Client: The target is a phosphoenolpyruvate--glycerone phosphotransferase from Actinomycetes, possibly just one domain of it: MVGLVLVSHSAGLATEAVALVLGIAGRDPPVAAAGGTDDGRLGTSLDLIEAAVRAVDQGDGVVLVPDLGSSVLTCRLVEEPGRVVVADVPFVEGAIAAAVTAGTGASLADVLAAAEEARAFRKL

The starting binder is a nanobody: QVQLVESGGGLVQAGGSLRLSCAASGYTVDDYNNGWFRQAPGKEREGVAAMGRGGRWILYADSVKGRFTISRDKGKNTVYLQMDSLKPEDTATYYCAARVKLPGEPWSVHWGQGTQVTVSS

Backbone model:
Amino acid sequence: MVGLVLVSHSAGLATEAVALVLGIAGRDPPVAAAGGTDDGRLGTSLDLIEAAVRAVDQGDGVVLVPDLGSSVLTCRLVEEPGRVVVADVPFVEGAIAAAVTAGTGASLADVLAAAEEARAFRKL
Amino acid sequence: QVQLVESGGGLVQAGGSLRLSCAASGYTVDDYNNGWFRQAPGKEREGVAAMGRGGRWILYADSVKGRFTISRDKGKNTVYLQMDSLKPEDTATYYCAARVKLPGEPWSVHWGQGTQVTVSS
Repeated sequence: MVGLVLVSHSAGLATEAVALVLGIAGRDPPVAAAGGTDDGRLGTSLDLIEAAVRAVDQGDGVVLVPDLGSSVLTCRLVEEPGRVVVADVPFVEGAIAAAVTAGTGASLADVLAAAEEARAFRKL
Repeated sequence: QVQLVESGGGLVQAGGSLRLSCAASGYTVDDYNNGWFRQAPGKEREGVAAMGRGGRWILYADSVKGRFTISRDKGKNTVYLQMDSLKPEDTATYYCAARVKLPGEPWSVHWGQGTQVTVSS
């Protein structure tokens, strides 16, 4: 299955976002949090993101979902075209769409496309 | 054996300029993603600038956009950070980083030892 990494400046936000995604989308896709710094402060950690990618990678690719534009720079450093990709999508809605699609056994391209459809989601 | 060595840090007055260099060995800089990070005392390390393999994309932190420029020299296997219009808030240790795949090994992140930049008011 395609793996997901939810990246945030906040360790707590990343952890709770994973819990929410698995609660809605089911627990079939591998999903990990990469939030905060190595010592749990506000920020991002390239080493934590790298470790999370390894933890969820089953050979079918990985999608990184950053919470804010400031998380994207660090995410792009671990990008591998066609294998590890950054989704520029709403954090929660995009992660849910990606996780639901990944849980069906869909390809990396289809999981990324599903996440990108969340850009058009409206609450009203 | 991947090694990254930063140089070009120092003391500079606000509004001044510095160019940092990251001399790389053990991999080809143009074949991988390279970036600059910084860490101020009491703060966490933050991303400053990054460049994709082949120069395919460049990103900057919002705090440095328009003032900092990442580049590379393929012949010298070196990544640069040009820092203009420096502010006291730019005072930090600056690190270069790369994500590299060596033959027979997994992808791994490599860091330099850092170079100090101090901007006085």

Where do they meet?

Consultant: On a helical patch of the target, where L46, L73, L77 and V78 offer hydrophobic surface, bordered by acidic D47, E50, E79 and E80 and basic R41, R54 and R76. The binder uses all three CDRs and several framework residues. Numbering is sequential along each chain, not an antibody scheme. Every structure and outcome here is computed, and none is measured. Each design is compared with the template, the best one so far.

Client: The first design changes the binder from W to E at position 57 and P to K at position 106. I claim it is predicted to bind about as well as the template. True or false?

Consultant: False; it is predicted to bind far worse. In the template, W57 in CDR2 lies against the target's R76, while P106 in CDR3 only grazes the target's R54. The variant has no reliable docked structure. Glutamate could pair with arginine in principle, but gives up a broad aromatic face, and lysine may loosen a loop that proline stiffens. Either substitution could be responsible, and neither is kept.

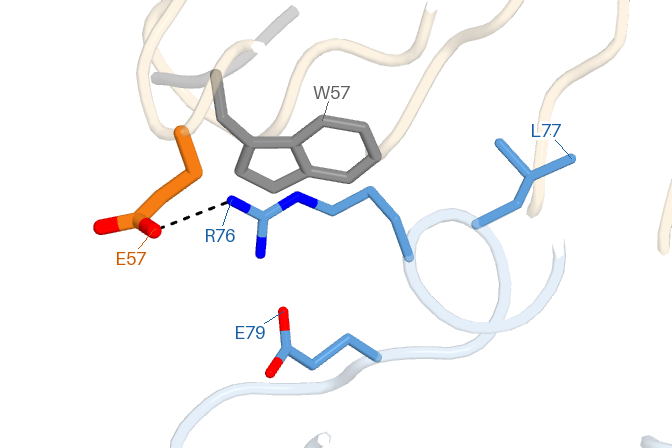
W to E at position 57 near the target's R76, L77 and E79, with the old side chain gray, the new one orange and target residues blue. These views use one predicted model apiece and draw its polar contacts as dashes; the text counts only contacts that most of the models share.

Client: Is the design with N to E at position 33 predicted to bind weaker than the template, or stronger?

Consultant: Much weaker, by prediction. N33 in CDR1 touches the target's L77 and hydrogen bonds to the backbone of R76, L77 and E79, around the end of a helix. With glutamate, no convincing binding arrangement emerges. Helix ends like this expose carbonyl oxygens, so the likely problem is replacing an amide that donates hydrogen bonds with a carboxylate that cannot.

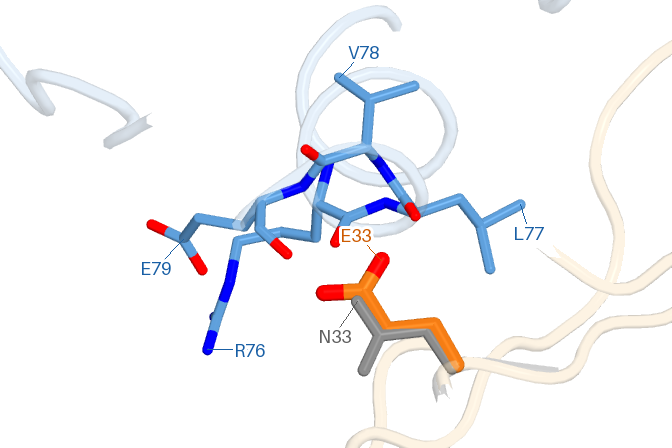
N to E at position 33, with the variant laid onto the earlier design's pose beside the target's R76, L77, V78 and E79.

Client: Rate A to I at position 50, together with L to I at position 59, as positive, negative or null for predicted affinity.

Consultant: Null, most likely, so the template stays. Both CDR2 positions keep their target partners: L73 and L77 for position 50, L73 and R76 for position 59. Elsewhere, the binder's V109 gains contact with the target's L77, while its W111 loses a hydrogen bond to the target's D47. This hydrophobic surface seems to accept the pair without rewarding it.

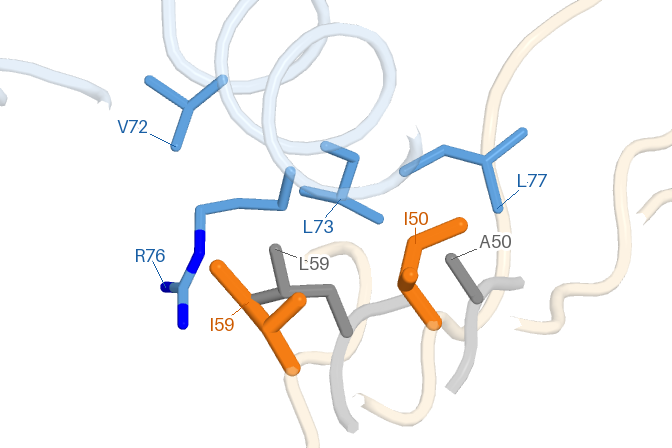
A to I at position 50 and L to I at position 59, with the target's V72, L73, R76 and L77.

Client: How should R to A at position 56 rank against the template?

Consultant: Above it in predicted binding, and it becomes the new template. Neither side chain at this CDR2 position makes lasting contact with the target. The binder's framework E44 now touches the target's L42 and no longer sits near the like-charged D39, but those shifts are remote from the substitution. The contacts do not really explain the gain.

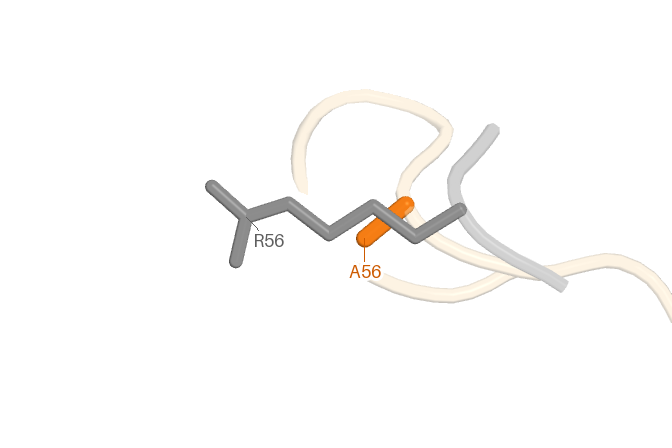
R to A at position 56, with no target residue close enough to be drawn.

Client: Might N to D at position 33 be expected to bind more poorly?

Consultant: Yes, far poorer binding is expected. The binder's N33 loses its bonds to the target backbone, with no dependable docked structure to replace them. Aspartate is nearly the size of asparagine, so glutamate's extra length is unlikely to be the whole story. Both acids lack the donor and bring negative charge toward the target's carbonyls and E79.

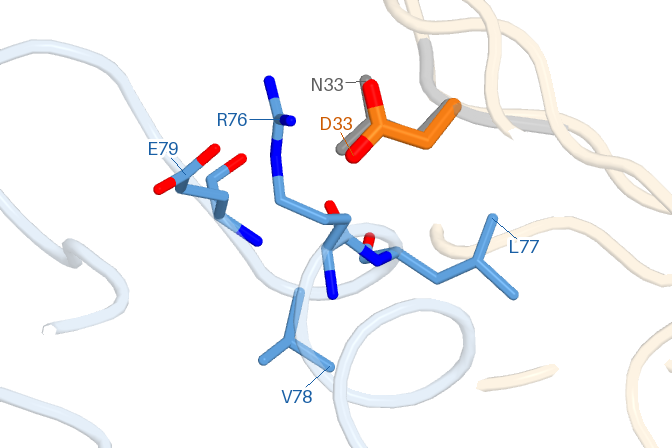
N to D at position 33, with the variant laid onto the earlier design's pose near the target's R76, L77, V78 and E79.

Client: I claim L to F at position 59 leaves predicted binding about the same. True or false?

Consultant: False; the modelled binding is worse. The binder's L59 rests against the target's L73 and R76, and phenylalanine keeps both while also reaching V72. Touching more of the target does not ensure a better fit. A flat, rigid ring may suit this helix surface less well than an aliphatic side chain.

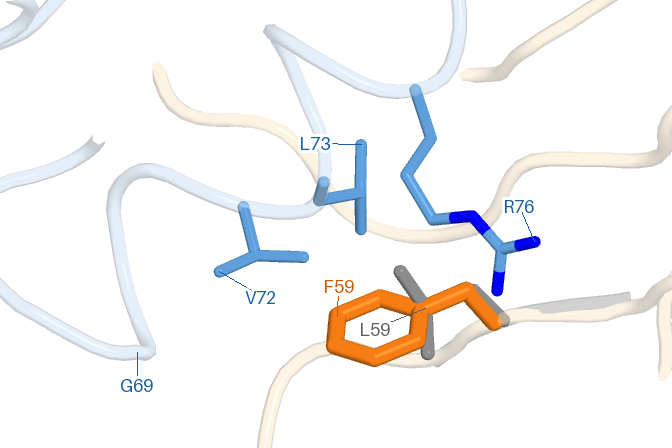
L to F at position 59, with the target's G69, V72, L73 and R76.

Client: Would the design with R to Q at position 99 be expected to bind weaker or stronger?

Consultant: Far weaker, the prediction says. R99 in CDR3 forms salt bridges with the target's E50 and E80, lies against both and V78, and hydrogen bonds to the V78 backbone. Glutamine retains only the contact with V78. It also removes a like-charge encounter with the target's R83, but that seems small compensation for losing a cation between two acids.

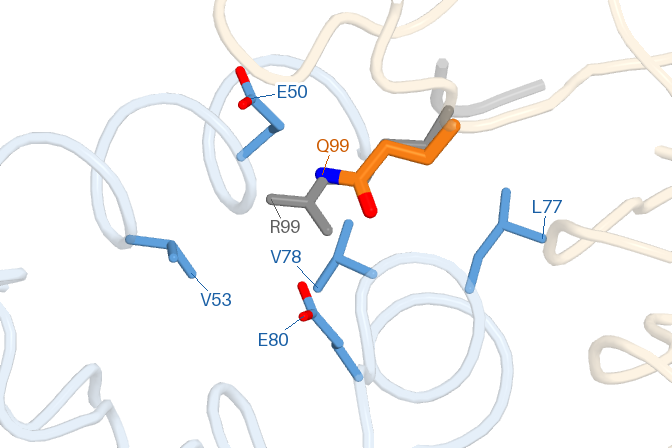
R to Q at position 99, with the target's E50, V53, L77, V78 and E80.

Client: Rate N to T at position 34 for predicted affinity.

Consultant: Positive in the predictions, so T34 joins A56 in the template. This CDR1 residue only brushes the target's L77, before and after, so the contacts offer no explanation. Threonine favors extended backbone and might steady the neighboring N33 of the binder, but that is conjecture.

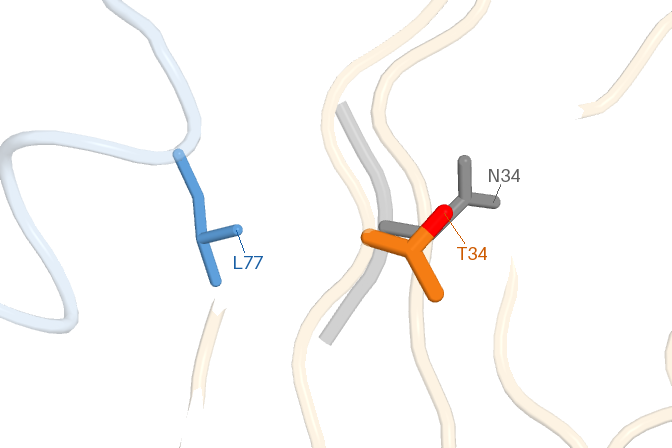
N to T at position 34, beside the target's L77.

Client: How does V to M at position 109 rank?

Consultant: Far below the template in computed binding. V109 in CDR3 fits against the target's L46 and E50, whereas methionine touches only L46. Other binder residues shift too: N33 loses its bond to the E79 backbone, F37 leaves T74, and R99 trades close contact with E50 for E80. The longer side chain appears to disturb how the whole binder sits.

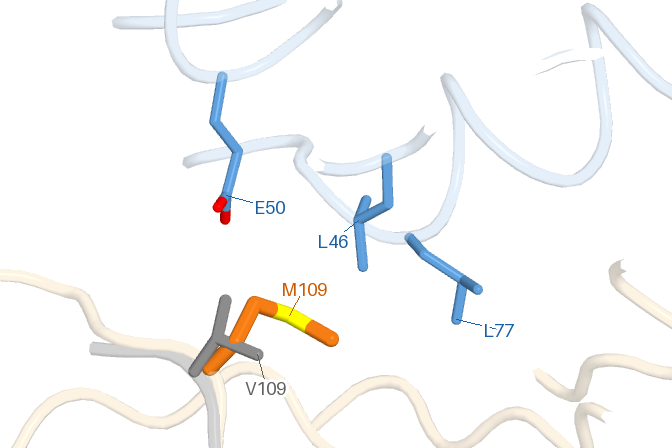
V to M at position 109, with the old binder laid onto the new pose near the target's L46, E50 and L77.

Client: Might V to T at position 109 be expected to bind more poorly?

Consultant: Yes, poorer binding is expected, though the drop is smaller than with methionine. Threonine hydrogen bonds to the target's E50 but gives up valine's snug contacts with L46 and E50. The binder's F37 also loses L46 and T74, and its N33 loses the E79 backbone bond. Since threonine has roughly valine's shape, this position seems to need nonpolar character as well as compactness.

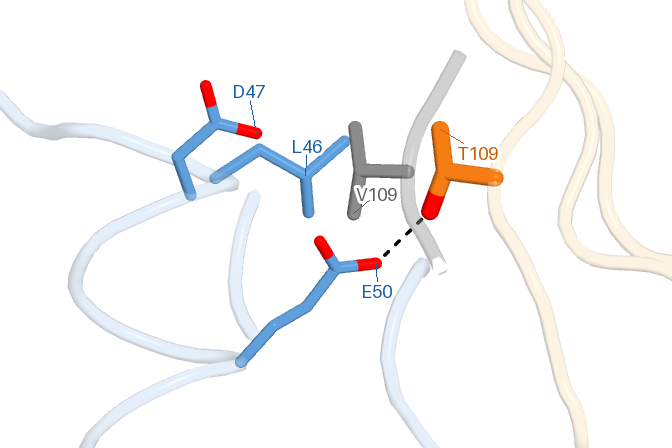
V to T at position 109, with the target's L46, D47 and E50.

Client: Take N to E at position 33 on the current template, with A56 and T34. I claim the two are predicted to bind about equally. True or false?

Consultant: False; the prediction is far worse binding. Once again, no trustworthy complex is found without the binder's N33 and its bonds to the target's R76, L77 and E79 backbone. The retained substitutions apparently do nothing to accommodate an acid here.

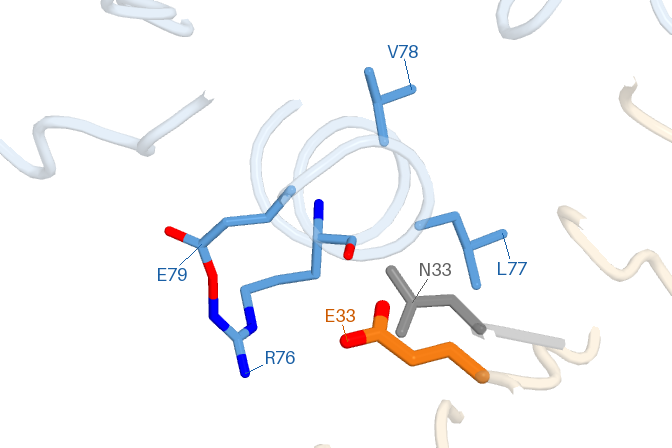
N to E at position 33, with the target's R76, L77, V78 and E79.

Client: Is the design with R to W at position 53 and R to K at position 99 predicted to bind weaker or stronger?

Consultant: Stronger, as modelled, and both substitutions enter the template. In CDR2, R53 scarcely reaches the target's P81, whereas tryptophan settles against it, a common pairing of aromatic and proline rings. K99 preserves the salt bridges to the target's E50 and E80 and the V78 backbone bond, and lies closer against E80. The binder's W107 also gains P81, although its N33 loses the E79 backbone bond and its A50 loses L77. This design alone cannot divide the credit.

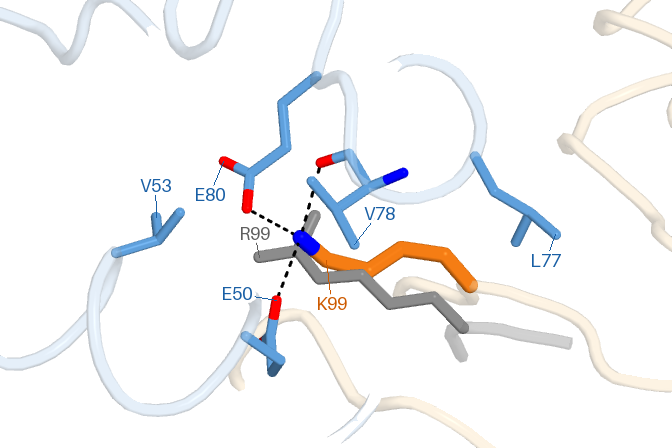
R to K at position 99, with the target's E50, V53, L77, V78 and E80.

Client: Rate A to L at position 50 for computed affinity.

Consultant: Strongly negative, according to the prediction. The binder's A50 touches the target's L73, but leucine meets R76 and L77 instead. The binder's N33 loses both its bond and its contact with L77, and its F37 loses L46. Isoleucine is tolerated here alongside I59 on an earlier template, so size alone is an incomplete explanation. Leucine's different branching may crowd its neighbors.

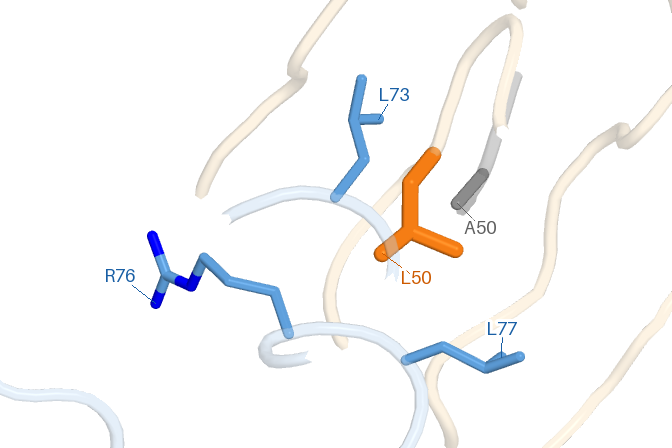
A to L at position 50, with the target's L73, R76 and L77.

Client: How does K to R at position 99 rank, with W53 left in place?

Consultant: Far below the template in predicted binding. Arginine keeps both salt bridges and the bond to the target's V78 backbone, but loses the close fit against E80. The binder's W107 slips off P81, while its A50 regains L77. So W53 alone does not account for the earlier gain. With that tryptophan present, lysine's smaller charged tip may fit better, though these modest contact changes hardly explain so large a drop.

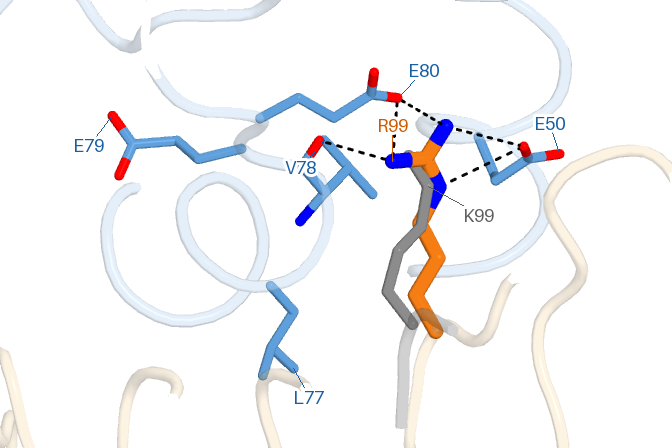
K to R at position 99, with the target's E50, L77, V78, E79 and E80.

Client: Might G to S at position 35, with L to H at position 59, be expected to bind more poorly?

Consultant: Yes, poorer binding is expected. Position 35 in CDR1 only skims the target's L77 either way. The binder's L59 now covers the target's V72, L73 and R76, and histidine loses R76. The binder's N33 gains a hydrogen bond to E79 but loses L77, which its A97 and V109 now touch, and its F37 loses L46. A ring at position 59 may again fit poorly, but the serine could equally be responsible.

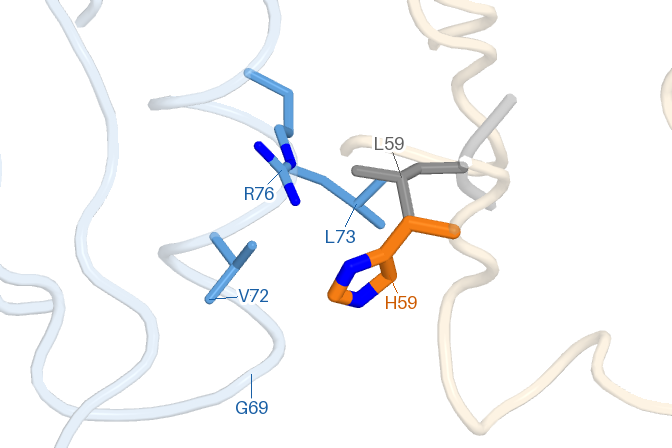
L to H at position 59, with the target's G69, V72, L73 and R76.

Client: Which design is best overall?

Consultant: The one with N to T at position 34, R to W at position 53, R to A at position 56 and R to K at position 99. It is predicted to bind far better than the start, with a confidently modelled interface. Its sequence is: QVQLVESGGGLVQAGGSLRLSCAASGYTVDDYNTGWFRQAPGKEREGVAAMGWGGAWILYADSVKGRFTISRDKGKNTVYLQMDSLKPEDTATYYCAAKVKLPGEPWSVHWGQGTQVTVSS

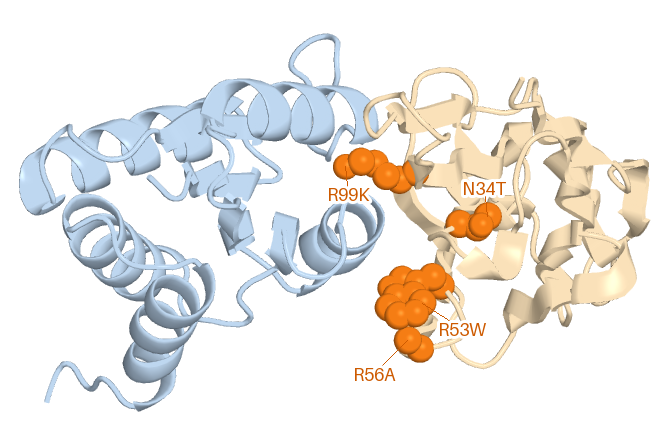
The whole final complex, with the target pale blue, the binder pale orange and the side chains that differ from the start as orange spheres.

Client: What does this target want from a binder?

Consultant: The predictions favor two polar anchors on the binder. One is a neutral hydrogen bond donor, N33, at the backbone of the target's R76 and L77. The other is a cation at position 99 between the target's E50 and E80, preferably lysine when W53 is present.

Around them, they favor well-fitted nonpolar side chains: compact V109 against the target's L46 and E50, small A50 against L73, and aliphatic L59 across V72, L73 and R76. Binder aromatics complete the modelled interface, with F37 on the target's L46 and L77, W111 on L46 and D47, W57 on R76, and W53 and W107 on P81, though none is tested alone. T34 and A56 are favored for reasons the contacts do not reveal.

The predictions argue against acids at binder position 33, losing the charge at 99, leucine at 50, rings at 59, longer or polar side chains at 109, and the pairing of E57 with K106. An added contact or hydrogen bond is not enough to improve predicted binding, especially when it comes at the cost of the existing fit.